# Editing a minibinder against YojE

The target is YojE, a protein from the Bacillaceae; the sequence used here may be one domain of it. Its binding site is a mostly helical surface that mixes nonpolar and charged side chains.

Target sequence: MDGKDLLHAYRQLWVNRSLTVEKNEIETLFIAIEKDLKDEMTHPRLRKSFNEKFHLAIKRIVSSLLSDNQKVKLIDCHIVVLEKLKKNNEGER

Starting minibinder: SEEEKERLRKMTERLMRKIRAMIRKLERALRRLENGEVDEDDPPEFTIEQNEEMISTYKQVIRLGKRVLAQL

A model of the two together, with the target as the first chain:
């Protein structure tokens, strides 16, 4: 499954979300996931934690009509981003 | 062709390694939730119902990953 197919699967999780297009589909996908897990569309004082956003994203993927392979690959991408975000917070200390 | 079969085998092995790693990470997270461990990034206000939902979701993902591995 290439990056175009994976980005297409990710877009199906959302009703009307527009994604900022980057240089390629994989970069677009990972930036979109990062923004979602950071809760960037929410006022800073009300933002959910990385872990809560991660659980909501996984729940959305599991509940979707995507294939098992699409679900597994998207979940792996979210784990990669979550670990990156947690590592960055630790490094800020 | 033999070359094509080798390419498919390598792609399959790479995918299987990623899925196994995903399963191990989720199993670790599941054990933390079941043991009542609190991640510093978790909000302290997770209800019992929210915690149970998260456990159920992680079990579903682990089963999904194992199902995909069995198909490869």
């Amino acid at each position: 499954m290439d990056g175009k197919d994976l980005l297409h699967a990710y877009r199906q999780l959302w009703v009307n979300r527009s994604l900022t297009v980057e240089k390629n589909e994989i970069e677009t996908l990972f930036i979109a996931i990062e923004k979602d897990l950071k809760d960037e569309m929410t006022h800073p004082r009300l933002r959910k934690s990385f872990n809560e956003k991660f659980h909501l994203a996984i729940k959305r993927i599991v509940s979707s009509l995507l294939s098992d392979n699409q679900k597994v690959k998207l979940i792996d991408c979210h784990i990669v981003v979550l670990e990156k975000l947690k590592k960055n917070n630790e490094g800020e200390r | 062709s033999e070359e094509e079969k080798e390419r498919l085998r390598k792609m399959t092995e790479r995918l299987m390694r990623k899925i196994r790693a995903m399963i191990r990470k989720l199993e670790r997270a599941l054990r933390r939730l079941e043991n009542g461990e609190v991640d510093e990034d978790d909000p302290p206000e997770f209800t019992i119902e929210q915690n149970e939902e998260m456990i159920s979701t992680y079990k579903q993902v682990i089963r999904l990953g194992k199902r995909v591995l069995a198909q490869l």

The 72-residue binder has two helices joined by a loop. All structures and effects come from comparing computed models of the complex, not from measurement.

## L15->M and E53->D

The first candidate combines L15->M with E53->D, and predicted affinity increases. On binder helix 1, methionine lies against target K73, as leucine does. On helix 2, the shorter aspartate keeps the salt bridge to target K59 and adds a hydrogen bond to target H55. Either edit could be responsible, and both enter the running best.

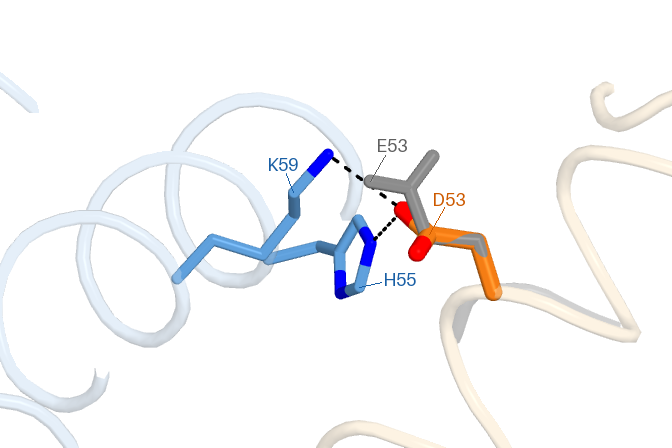
E53->D beside target H55 and K59, with the old side chain gray, the new one orange and target residues blue. Only one of the repeated predictions is pictured each time, with dashes for its possible hydrogen bonds; the text follows the consensus of the predictions, so the two can differ.

## T57->N

The helix 2 edit T57->N sharply reduces predicted binding. Threonine nestles among target H55, I58 and K59, whereas with asparagine the model cannot place the binder reliably. This spot probably suits a compact, partly nonpolar side chain better than an amide. T57 stays.

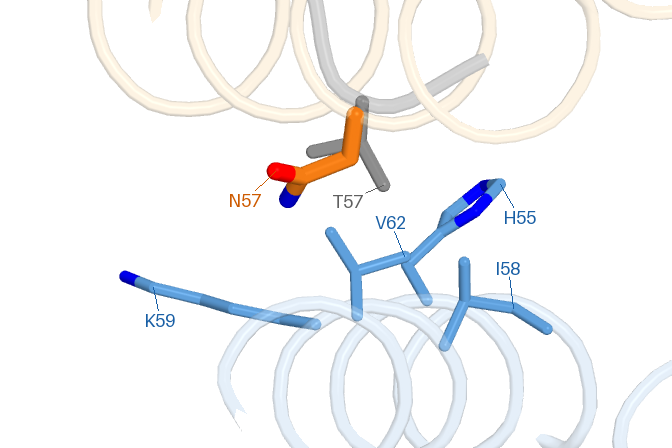
T57->N among target H55, I58, K59 and V62.

## L8->R

With L8->R in helix 1, predicted binding is improved. Neither leucine nor arginine touches the target consistently here, so the contacts do not explain the gain. The edit joins the running best.

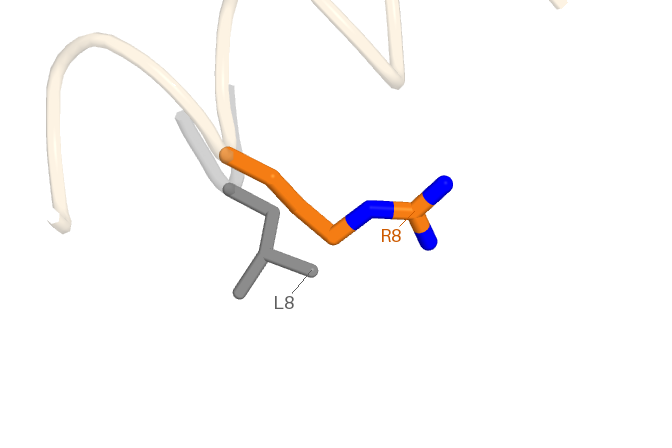
L8->R, with no target residue near enough to draw.

## M22->R

The helix 1 edit M22->R is predicted to be very harmful. Methionine covers target V72, I75 and I79; arginine keeps only I79 and pairs with target D76. New polar contacts appear elsewhere, but binder K25 and Y58 lose their packing against target E83 and F54, respectively. A long, charged side chain seems a poor match for this nonpolar patch, and M22 is retained.

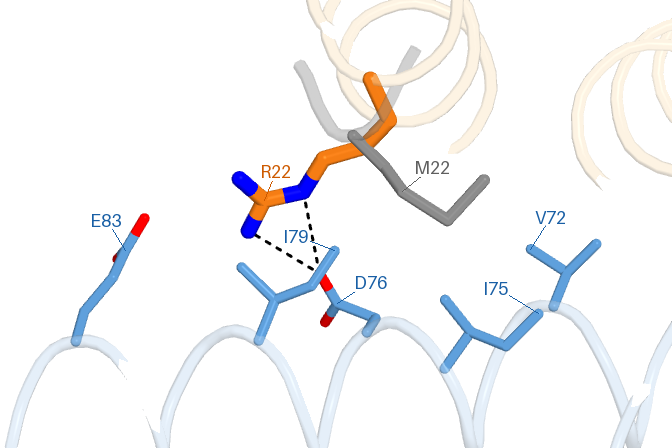
M22->R near target V72, I75, D76, I79 and E83.

## E45->Y and M54->H

Predicted affinity decreases when E45->Y is paired with M54->H. In the binder loop, tyrosine gives up glutamate's hydrogen bond to target S49, although binder D39 gains one to target N51. On helix 2, histidine meets target H55 just as methionine does. The cost could lie in the lost bond or the more polar ring, and neither edit is kept.

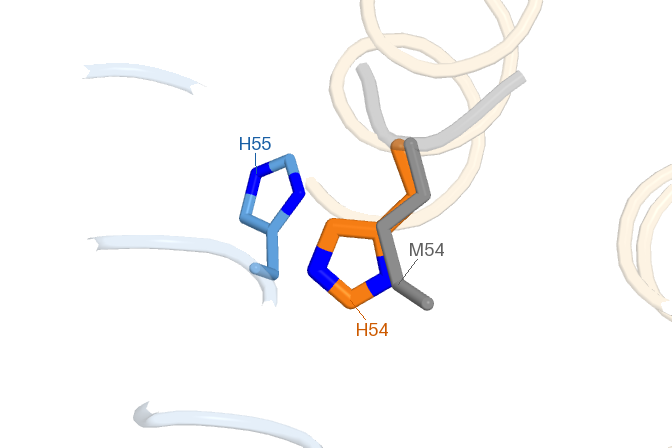
M54->H next to target H55.

## R67->Y

Near the end of helix 2, R67->Y leaves predicted binding essentially unchanged. Arginine forms a salt bridge with target D68, which tyrosine only grazes. The bridge may be dispensable, or offset by a new hydrogen bond from binder D39 to target N51. The running best keeps R67.

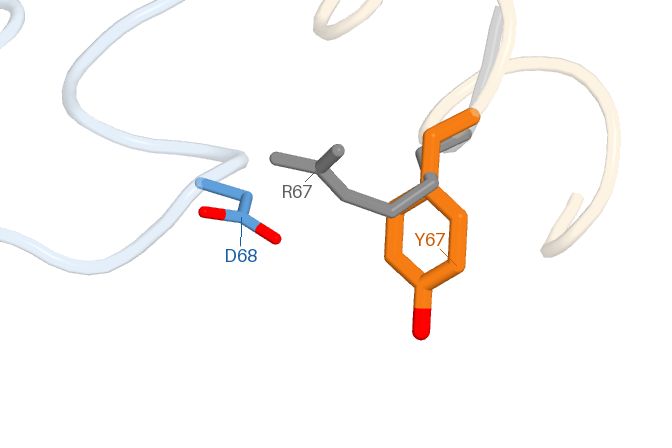
R67->Y beside target D68.

## D53->T and L64->N

A candidate carrying D53->T and L64->N is far less likely to bind, by the model, and is discarded. In the running best, D53 engages target H55 and K59, while L64 rests against target D68, K71 and V72. The edited binder has no dependable placement. Losing either the negative charge or the leucine's nonpolar surface could explain this.

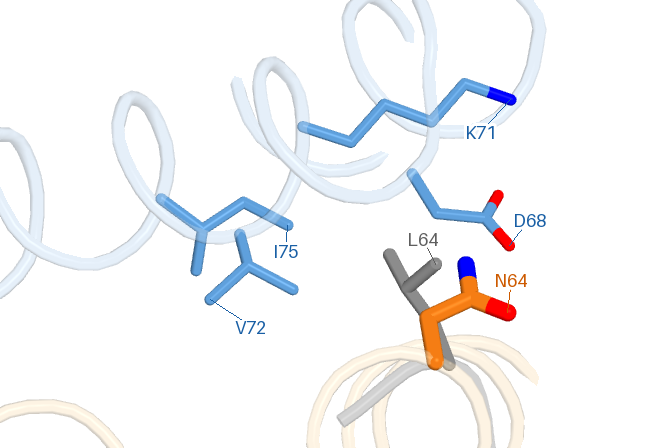
L64->N among target D68, K71, V72 and I75.

## M22->Q

The edit M22->Q is predicted to be harmless. Glutamine preserves methionine's contacts with target I75 and I79 and hydrogen-bonds to the backbone of target V72, though binder K25 stops packing against target E83. Set beside the arginine result, this suggests that polarity is tolerated in a neutral side chain of similar size. With no gain, M22 stays.

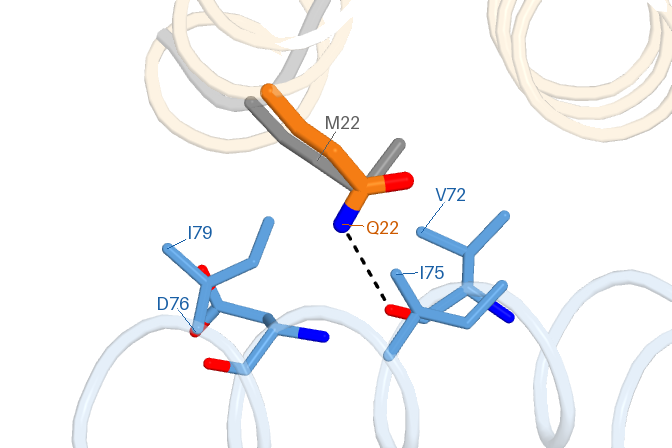
M22->Q near target V72, I75, D76 and I79.

## K25->A and D53->E

Together, K25->A and D53->E reduce predicted binding. On helix 1, alanine cannot reach target E83, so the lysine's packing and salt bridge both vanish. Glutamate at binder position 53 still pairs with target K59 but loses the hydrogen bond to target H55. This candidate alone cannot separate the losses, and it is set aside.

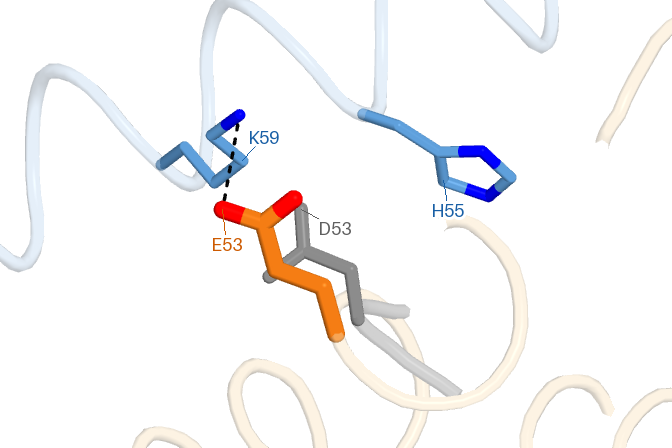
D53->E beside target H55 and K59.

## V61->E

Predicted affinity decreases steeply with V61->E in helix 2. Valine sits against target I75, and with glutamate the model finds no convincing arrangement of the complex. Burying a charge against a hydrocarbon side chain is costly, which is the likely cause. V61 remains.

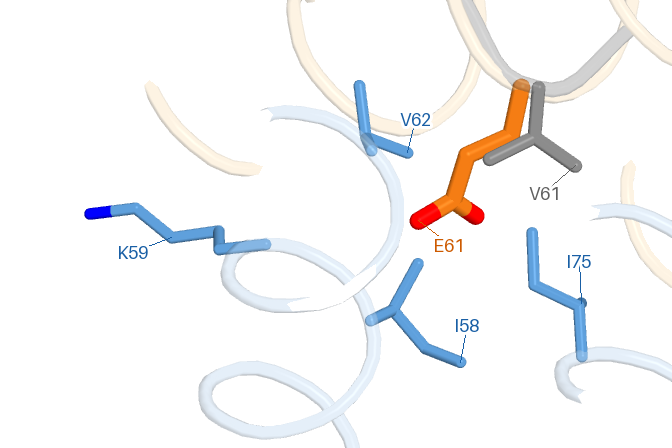
V61->E laid onto the earlier design's pose, near target I58, K59, V62 and I75.

## D53->E

On its own, D53->E leaves predicted binding about the same, and it is not adopted. The salt bridge to target K59 survives, while the packing against it and the hydrogen bond to target H55 disappear. That bond therefore seems to matter little. By inference, K25->A is the likelier source of the loss when the two edits are combined.

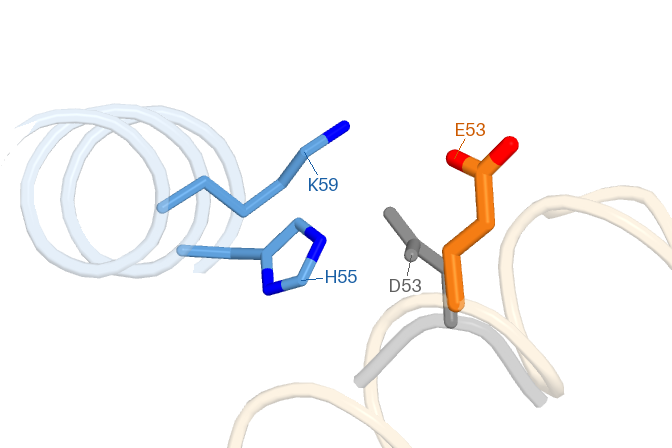
D53->E with target H55 and K59.

## L64->S and G65->K

The neighbouring helix 2 edits L64->S and G65->K greatly reduce predicted binding. Leucine contacts target D68, K71 and V72, and glycine just brushes V72; after the edits, the binder's position is uncertain. Serine may leave a gap, or lysine may crowd the interface. Both edits are dropped.

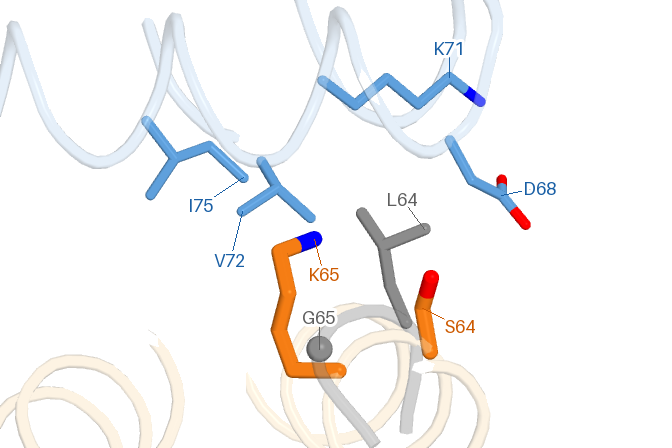
L64->S and G65->K near target D68, K71, V72 and I75.

## E45->A and V61->I

With E45->A and V61->I, predicted affinity holds steady. Alanine loses the loop's hydrogen bond to target S49, while isoleucine keeps target I75 and also reaches I58 and V62. Binder M22 trades target I79 for D76. A slightly larger nonpolar residue apparently fits at position 61, though gains and losses may cancel. The running best stands.

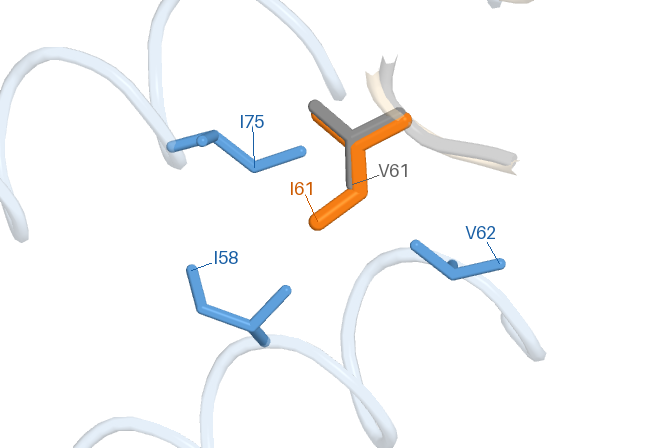
V61->I among target I58, V62 and I75.

## K10->A and L30->K

The helix 1 edits K10->A and L30->K make the design more likely to bind, by the model. Neither position has a stable target contact before or after, but the binder shifts. Its M11 now meets target K73 and D76, and its T12 meets target V72. Binder I19 and M22 leave V72, and M22 also leaves target I75.

The new fit may account for the gain, although the contacts do not show how either edit produces it. Both are carried forward.

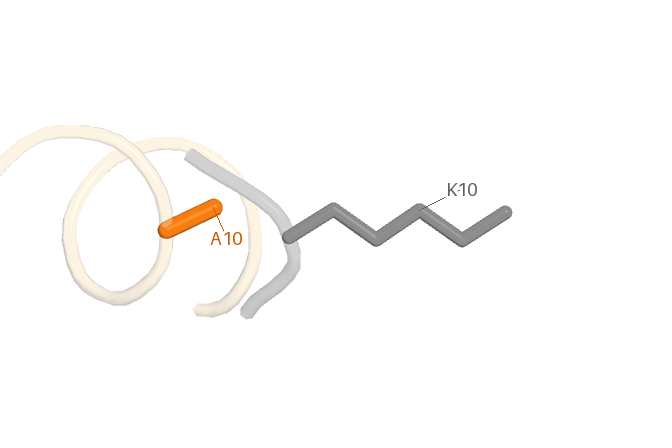
K10->A with the old binder laid onto the new pose and no target residue near enough to draw.

## R14->Y and D53->H

Combining R14->Y with D53->H is predicted to be strongly harmful. On helix 1, tyrosine loses arginine's salt bridge to target D76. On helix 2, histidine loses the bridge to target K59 and only skims H55. The binder shifts again, undoing the contacts of its M11 and T12. The charge pairs may help hold it in place, but their separate roles are unresolved. Neither edit is kept.

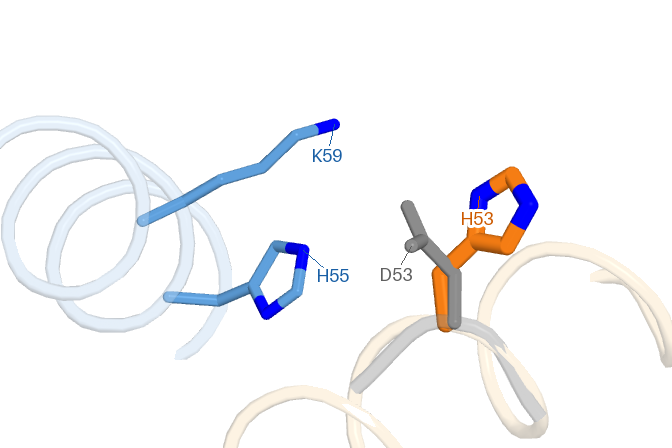
D53->H beside target H55 and K59.

## L64->I and V68->I

Predicted binding is effectively unchanged by L64->I and V68->I. Binder position 64 keeps target D68 and exchanges K71 and V72 for V62, while binder position 68 still touches target D68 and V72. This end of helix 2 seems to accept different nonpolar shapes. The running best is retained.

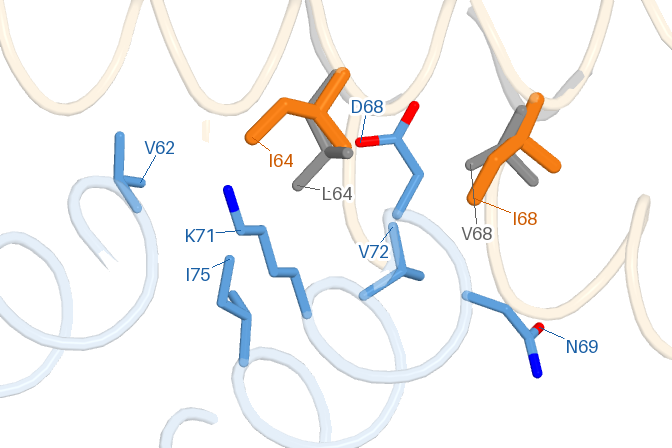
L64->I and V68->I near target V62, D68, K71 and V72.

## M11->L

In helix 1, M11->L makes little difference to predicted affinity. Leucine keeps methionine's contacts with target K73 and D76 and adds V72. The two similarly sized side chains appear interchangeable here, and M11 stays.

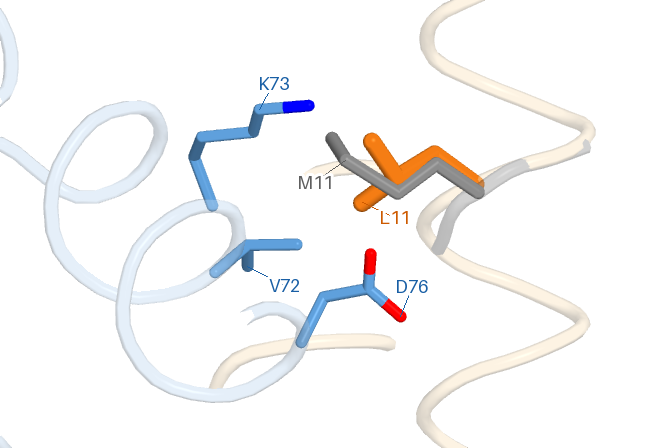
M11->L beside target V72, K73 and D76.

## M11->Q and Y58->F

The pair M11->Q and Y58->F is predicted to be harmless, but is not carried forward. Glutamine still lies against target K73 and D76 and adds a hydrogen bond to the latter. On helix 2, phenylalanine contacts target F54, H55 and I58 as tyrosine does, suggesting that the ring suffices without its hydroxyl.

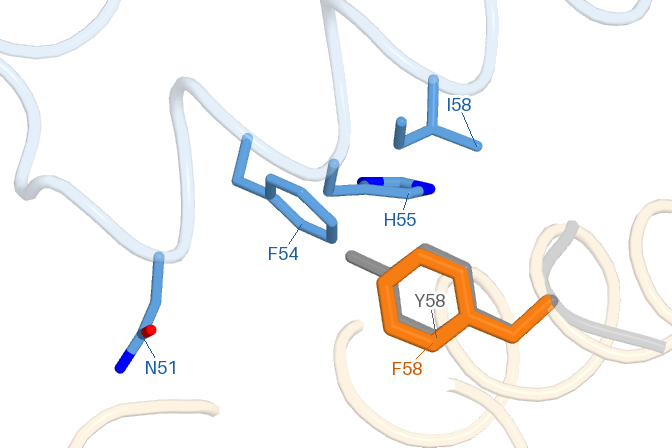
Y58->F among target N51, F54, H55 and I58.

## R7->A and R28->E

After R7->A and R28->E, predicted binding is much as before. Both helix 1 positions lack a persistent target contact in either form, consistent with the neutral result. Neither edit is adopted.

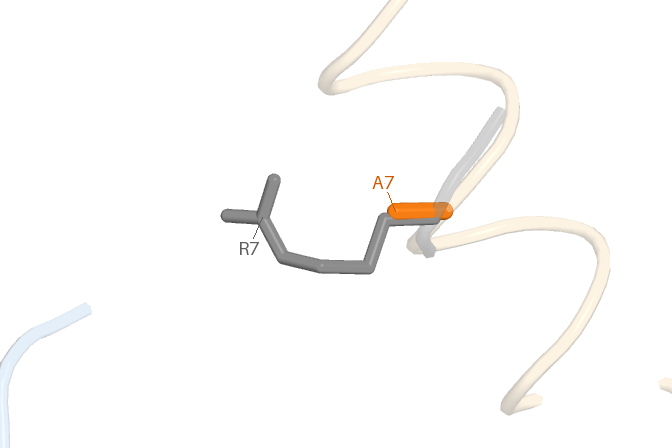
R7->A, with no target residue near enough to draw.

## What YojE wants from a binder

The overall best design carries L8->R, K10->A, L15->M, L30->K and E53->D. Its predicted binding is greatly improved over the start, and its interface is modelled with confidence.

Final sequence: SEEEKERRRAMTERMMRKIRAMIRKLERAKRRLENGEVDEDDPPEFTIEQNEDMISTYKQVIRLGKRVLAQL

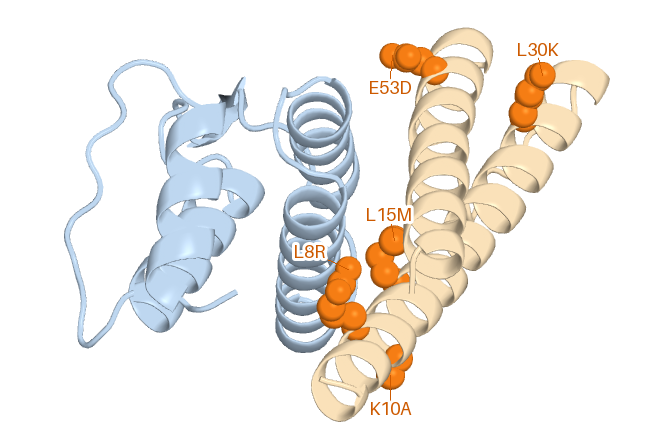
The final complex, with the target pale blue, the binder pale orange and side chains that differ from the start as orange spheres.

The predictions favor a largely nonpolar face on binder helix 2: compact T57 against target H55, I58 and K59, an aromatic ring at 58 against target F54, and aliphatic residues at 61, 64 and 68 around target V72 and I75. On helix 1, T12, M15, I19 and M22 together cover target F54, V72, I75 and I79 in the final model.

Around this core, the models favor complementary charges: an acid at binder position 53 for target K59, binder R14 for target D76, and a lysine for target E83, supplied by K25 at first and K18 in the final model. Binder R8 ends up hydrogen-bonded to target N69, while binder positions 11 and 67 tolerate the substitutions tried.

The predictions argue against asparagine at binder position 57, glutamate at 61 and, at least in the earlier pose, arginine at 22. Small polar residues at 64 and loss of the acid at 53 also look unfavorable, although that evidence comes only from paired edits.